# Substitutions in a minibinder against peptide deformylase

The target is peptide deformylase from Bacillota.

Target sequence: MAVRNILNKSDETLHKVCRPVEKFDEKLWTWLDDMKETLAQANGVGLAAPQVAILRRFCIIDVGDGNVYELINPEITWKSEETQRVLEGCLSCPGQWGYVTRPMSVKFKAQDRNGEWYEMEVSELFAQAVCHETAHLDGHLFTEIVEEFVEVDEK

Starting minibinder: PEERLEELYKILERYGSKELSERLVEAVRKIIENDTEEAEREAEEVMGLFQPKFRPVVRVRVEIVLQSQ

Here is the predicted structure of the unmutated complex.
Amino acid sequence: MAVRNILNKSDETLHKVCRPVEKFDEKLWTWLDDMKETLAQANGVGLAAPQVAILRRFCIIDVGDGNVYELINPEITWKSEETQRVLEGCLSCPGQWGYVTRPMSVKFKAQDRNGEWYEMEVSELFAQAVCHETAHLDGHLFTEIVEEFVEVDEK
Amino acid sequence: PEERLEELYKILERYGSKELSERLVEAVRKIIENDTEEAEREAEEVMGLFQPKFRPVVRVRVEIVLQSQ
């Protein structure tokens, strides 16, 4: 289990579309475990595989409820009409914070590390995170849809 | 400043407990009233009680309020 380097927004890798995960094996499990350690060290809420130079469709989300969710081959299947205007940052965009409009709730399906499909309906922070991380898998950064950047001092 | 502090309180409850949110808002109020080293240290201490994953966004929310005074 090893911490991986998080790519900066300037890296062209972050604009590529990721390919599906087809093999649910030790390589995938090592990637997931490494990403969990990387996310924890960075004190983040979510991390997508392309941020650590892995062009496969998976991400992890830790919203502080005691679980670290593995979203492999995720697909958002429904978005609420109700929205939330929320402050976002990104581990690949250090020092950049901005307001983004996201669905209040989403339903998604994804696979766990053993390839078993599951579904969830999530709201607020979790819904925000699902939208943010799945956009990474399609090569999109949150900065593309920021309505208003905020300036803050980094400490 | 009381309107912004009330908004901050509601936002902070998203990331921490009611008690933590109240403590941080009070620390921020003290900075707004009189920006001393002690007041800033108290705010830093309270922010450190939030889960590490939320500390960055909590810090940004506090800075937004302080910059808007």

All structures and binding outcomes here are computed predictions, not laboratory measurements.

## 1. Q67->K

Q: Is there any binding benefit from Q67->K?

A: Yes, a predicted benefit, and the substitution is kept. On the binder's fourth helix, lysine hydrogen-bonds to the backbone of target E151 just as glutamine does. That contact doesn't explain the gain, but a positive charge may suit this acidic stretch.

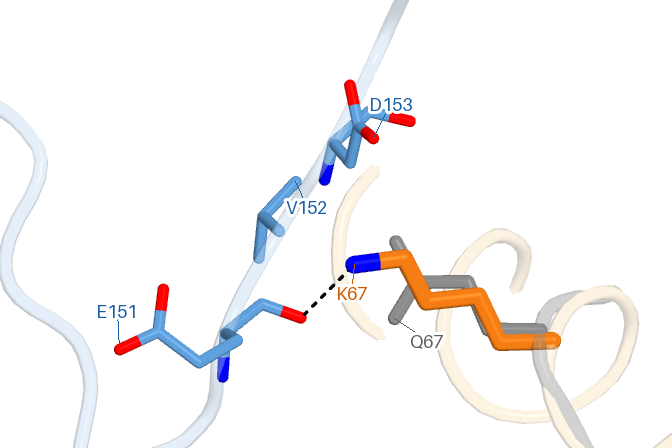
Q67->K near target E151, V152 and D153, with the old side chain gray, the new one orange and target residues blue. Throughout, dashed lines are the polar contacts of just the one model drawn; the description keeps to bonds found in a majority of the models.

## 2. R61->M and E63->Q

Q: Do R61->M and E63->Q together compromise binding?

A: They don't; they are predicted to strengthen it, and both carry forward. In helix 4, M61 still rests against target L87 but lacks arginine's hydrogen bond to target Y99, which binder I64 now touches. Position 63 leaves target V152 to contact D153 and hydrogen-bond to its backbone. Removing a negative charge near that aspartate may help, though neither substitution is tested alone.

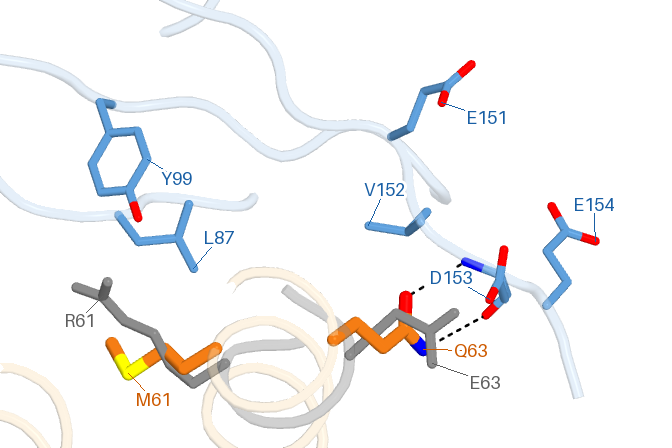
R61->M and E63->Q with target L87, Y99, V152 and D153.

## 3. V57->A

Q: If V57->A were the only difference from the best design so far, would binding remain the same?

A: No, it is expected to decrease, so valine stays. From helix 4, V57 touches target L87 and W97. The shorter alanine reaches only W97, probably leaving a hydrophobic gap.

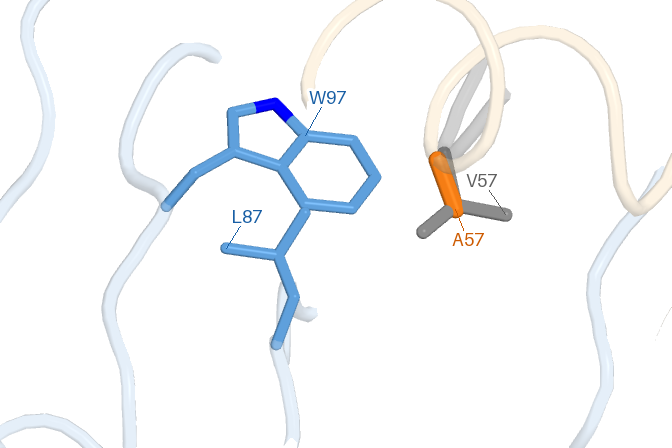
V57->A beside target L87 and W97.

## 4. P56->V and M61->N

Q: What happens to binding in the variant with P56->V and M61->N?

A: Predicted binding falls sharply, and both are discarded. Binder P56 and M61 lie against target W97 and L87 respectively, but the variant cannot be placed reliably, so its contacts are unknown. Polar asparagine may suit L87 poorly, or branched valine may disturb the start of helix 4.

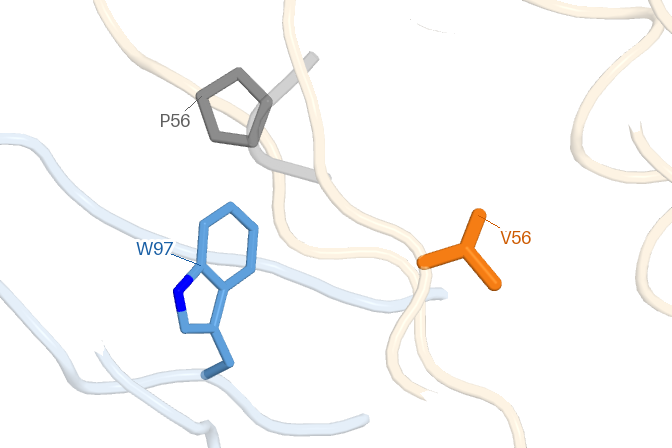
P56->V near target W97, overlaid on the earlier design's pose.

## 5. I31->V

Q: Can the I31->V variant out-bind the best design so far?

A: No, the prediction is a tie, and I31 stays. Neither side chain at this helix 2 position consistently meets the target, so losing one carbon plausibly matters little.

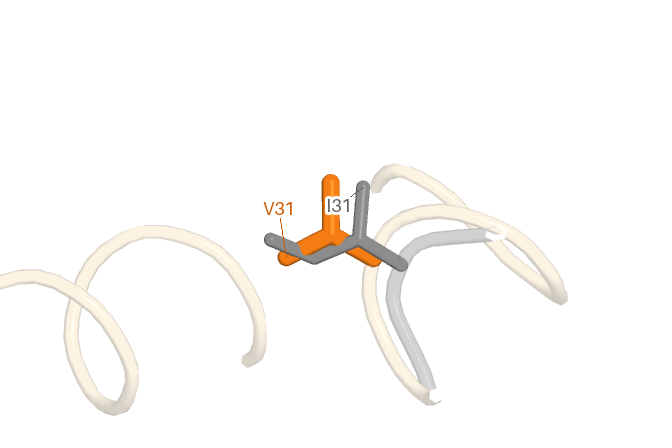
I31->V, with no target residue close enough to draw.

## 6. V57->F

Q: Could V57->F boost the binder's affinity for the target?

A: No, it reduces predicted binding and is dropped. Phenylalanine keeps valine's contacts with target L87 and W97. Elsewhere, binder R14 trades contact with target E124 for a hydrogen bond to Q128, and binder Y15 leaves target L125. The bulky ring may fit this spot less comfortably, though the contacts don't establish that.

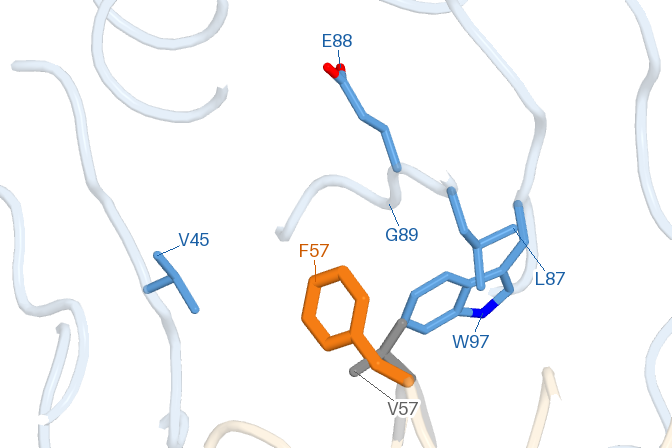
V57->F among target V45, L87 and W97.

## 7. R14->I and P56->E

Q: Is there any binding benefit from R14->I with P56->E?

A: Neither benefit nor harm is predicted, and neither is kept. In helix 1, R14 hydrogen-bonds to target Q84 and touches E124 and L125, whereas isoleucine only grazes L125. Binder E56 retains proline's contact with target W97, and binder K53 gains one with target G64. Either arginine's contacts are dispensable or the changes offset each other.

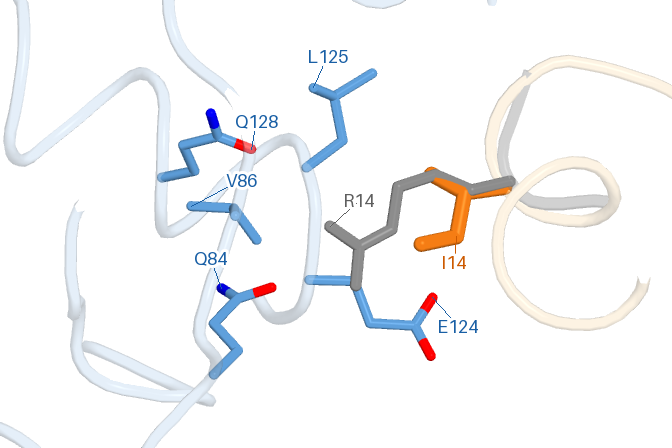
R14->I with target Q84, E124 and L125.

## 8. V57->S

Q: Does V57->S compromise binding?

A: Yes, modelled binding is compromised, so V57 remains. Like alanine, serine holds on to target W97 but loses L87. It is probably too small and polar for this hydrophobic patch.

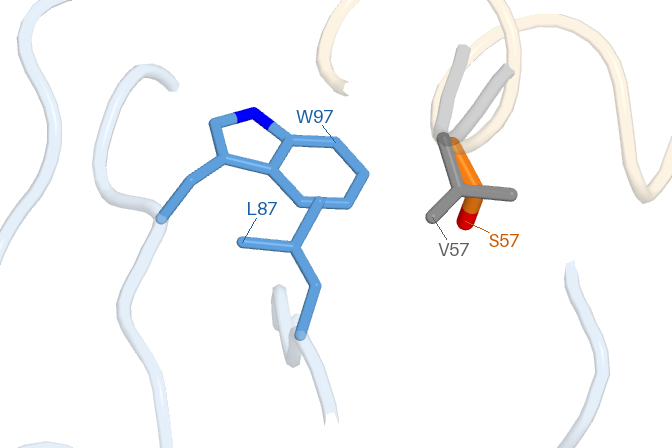
V57->S beside target L87 and W97.

## 9. M61->H

Q: With M61->H as the only change, would binding remain the same?

A: No, it is predicted to increase, making this the best design so far. Both side chains contact target L87, where histidine's compact, partly polar ring may fit better. Binder K53 also gains contact with target G64. Binder R14 and Y15 change contacts just as they do with V57->F, so those shifts alone explain neither outcome.

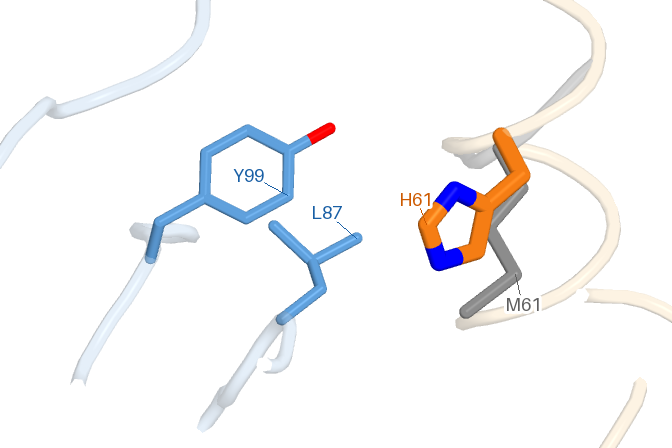
M61->H near target L87 and Y99.

## 10. V60->L

Q: What happens to binding in the V60->L variant?

A: It is expected to stay put, and V60 is retained. Leucine keeps target L87 and W97 against helix 4 while swapping V152 for V150. Binder I64 loses target V150, binder K53 loses target G64, and binder Q63 loses its hydrogen bond. The longer side chain seems to redistribute contacts without a net gain.

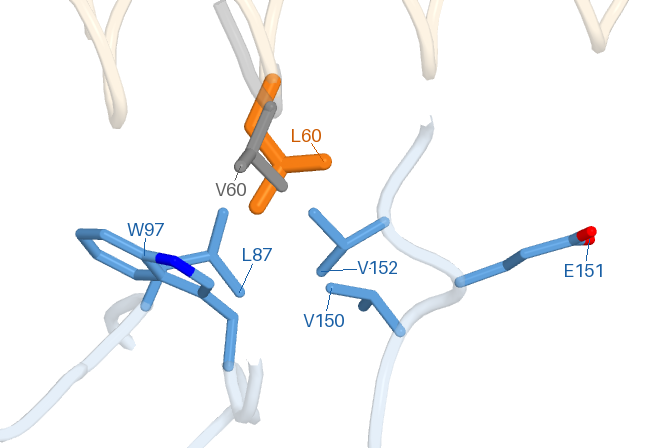
V60->L among target L87, W97, V150 and V152.

## 11. G48->E and R55->Y

Q: Can a variant with G48->E and R55->Y out-bind the best design so far?

A: No, their computed binding is about equal, and neither substitution is adopted. These positions, in helices 3 and 4, make no lasting target contact before or after. A new hydrogen bond from binder R59 to the backbone of target D153 brings no evident advantage.

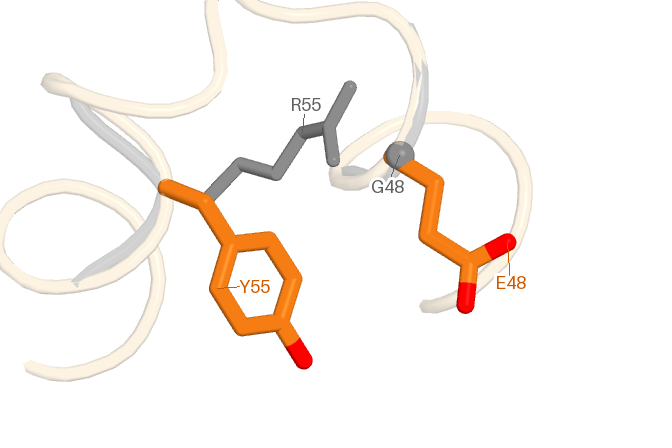
G48->E and R55->Y, with no target residue close enough to draw.

## 12. I64->Y

Q: Could I64->Y boost affinity for the target?

A: No, predicted binding drops steeply, so I64 stays. This helix 4 isoleucine nestles against target Y99 and V150. Tyrosine gives up both for a hydrogen bond to target E148. Binder H61 and V60 pick up the vacated partners, but apparently neither they nor the new bond replace isoleucine's hydrophobic fit.

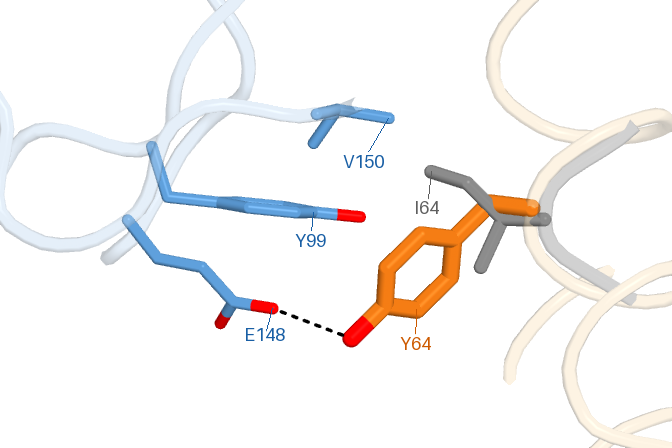
I64->Y with target Y99, E148 and V150.

## 13. Q51->R and K67->N

Q: Is there any binding benefit from Q51->R with K67->N?

A: None. The pair is a predicted liability and is dropped. In the loop before helix 4, R51 preserves the hydrogen bond to the backbone of target G64. In the best design so far, K67 bonds to the backbone of target E151 and now also forms a salt bridge with D153. Short, neutral asparagine merely brushes E151, making it the likelier cause.

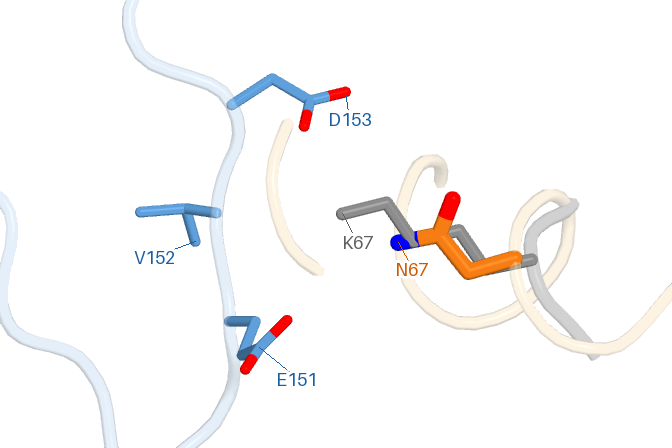
K67->N near target E151, V152 and D153.

## 14. Q51->N

Q: Does Q51->N compromise binding?

A: No, predicted binding is intact, though without a gain Q51 stays. The shorter asparagine loses the hydrogen bond to target G64, and binder K53 also loses touch with that glycine. These contacts appear dispensable, which supports, without proving, position 67 as the previous variant's problem.

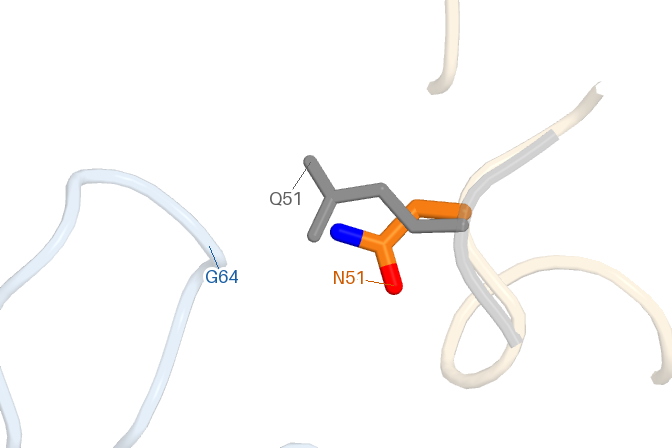
Q51->N beside target G64.

## 15. I11->A and P56->A

Q: If I11->A and P56->A were the only differences, would binding remain the same?

A: No, modelled binding increases, and both are kept. Position 11, in helix 1, has no persistent target contact either way, and A56 touches target W97 as proline does. Binder R14 gains contact with target V86. Alanine favors helices and may let them settle differently, but the two effects cannot be separated.

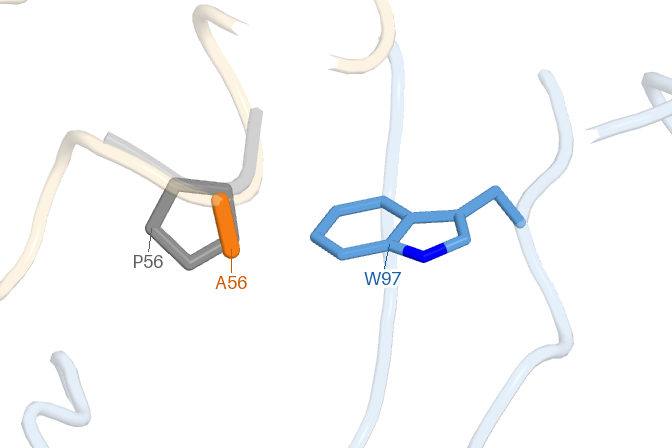
P56->A beside target W97.

## 16. F54->H

Q: What happens to binding in the F54->H variant?

A: It is predicted to stay level, so F54 remains in helix 4. Histidine exchanges hydrophobic contacts with target V45 and L125 for a hydrogen bond to the backbone of target V63. Binder Y15 picks up target L125, which may help even the trade.

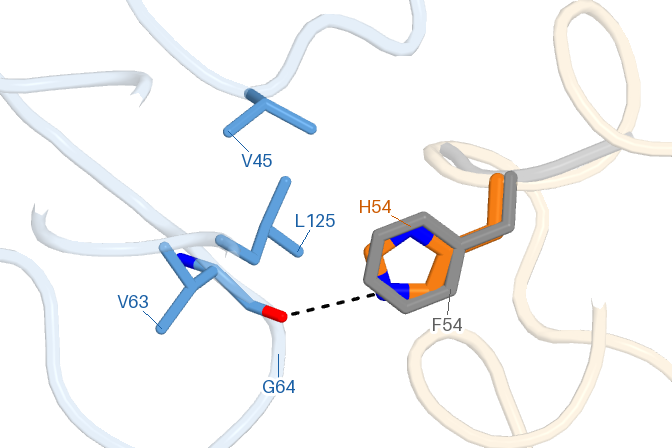
F54->H among target V45, V63, G64 and L125.

## What this target wants from a binder

The best design overall comes from variant 15: PEERLEELYKALERYGSKELSERLVEAVRKIIENDTEEAEREAEEVMGLFQPKFRAVVRVHVQIVLKSQ

It carries I11->A, P56->A, R61->H (by way of methionine), E63->Q and Q67->K. Its interface is confidently modelled, and its predicted binding is far better than the starting design's.

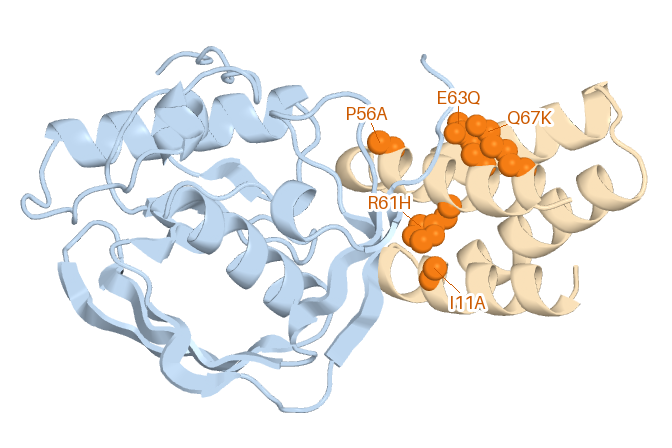
The final complex, with the target pale blue, the binder pale orange and side chains that differ from the start as orange spheres.

The predictions favor a helix that lays medium-sized aliphatic side chains, binder V57, V60 and I64, across target L87, W97, Y99, V150 and V152. Valine does best at 57, while 60 also accepts leucine. Alongside, they favor histidine over methionine at 61, and alanines at 11 and 56 as a pair. Facing target E151 and D153, they favor lysine at 67 and, less certainly, neutral glutamine at 63. Binder positions 14, 51 and 54 touch the target but appear more tolerant.

The predictions argue against shrinking position 57 or putting phenylalanine there, against tyrosine at 64, against combining valine at 56 with asparagine at 61, and probably against removing the positive charge at 67.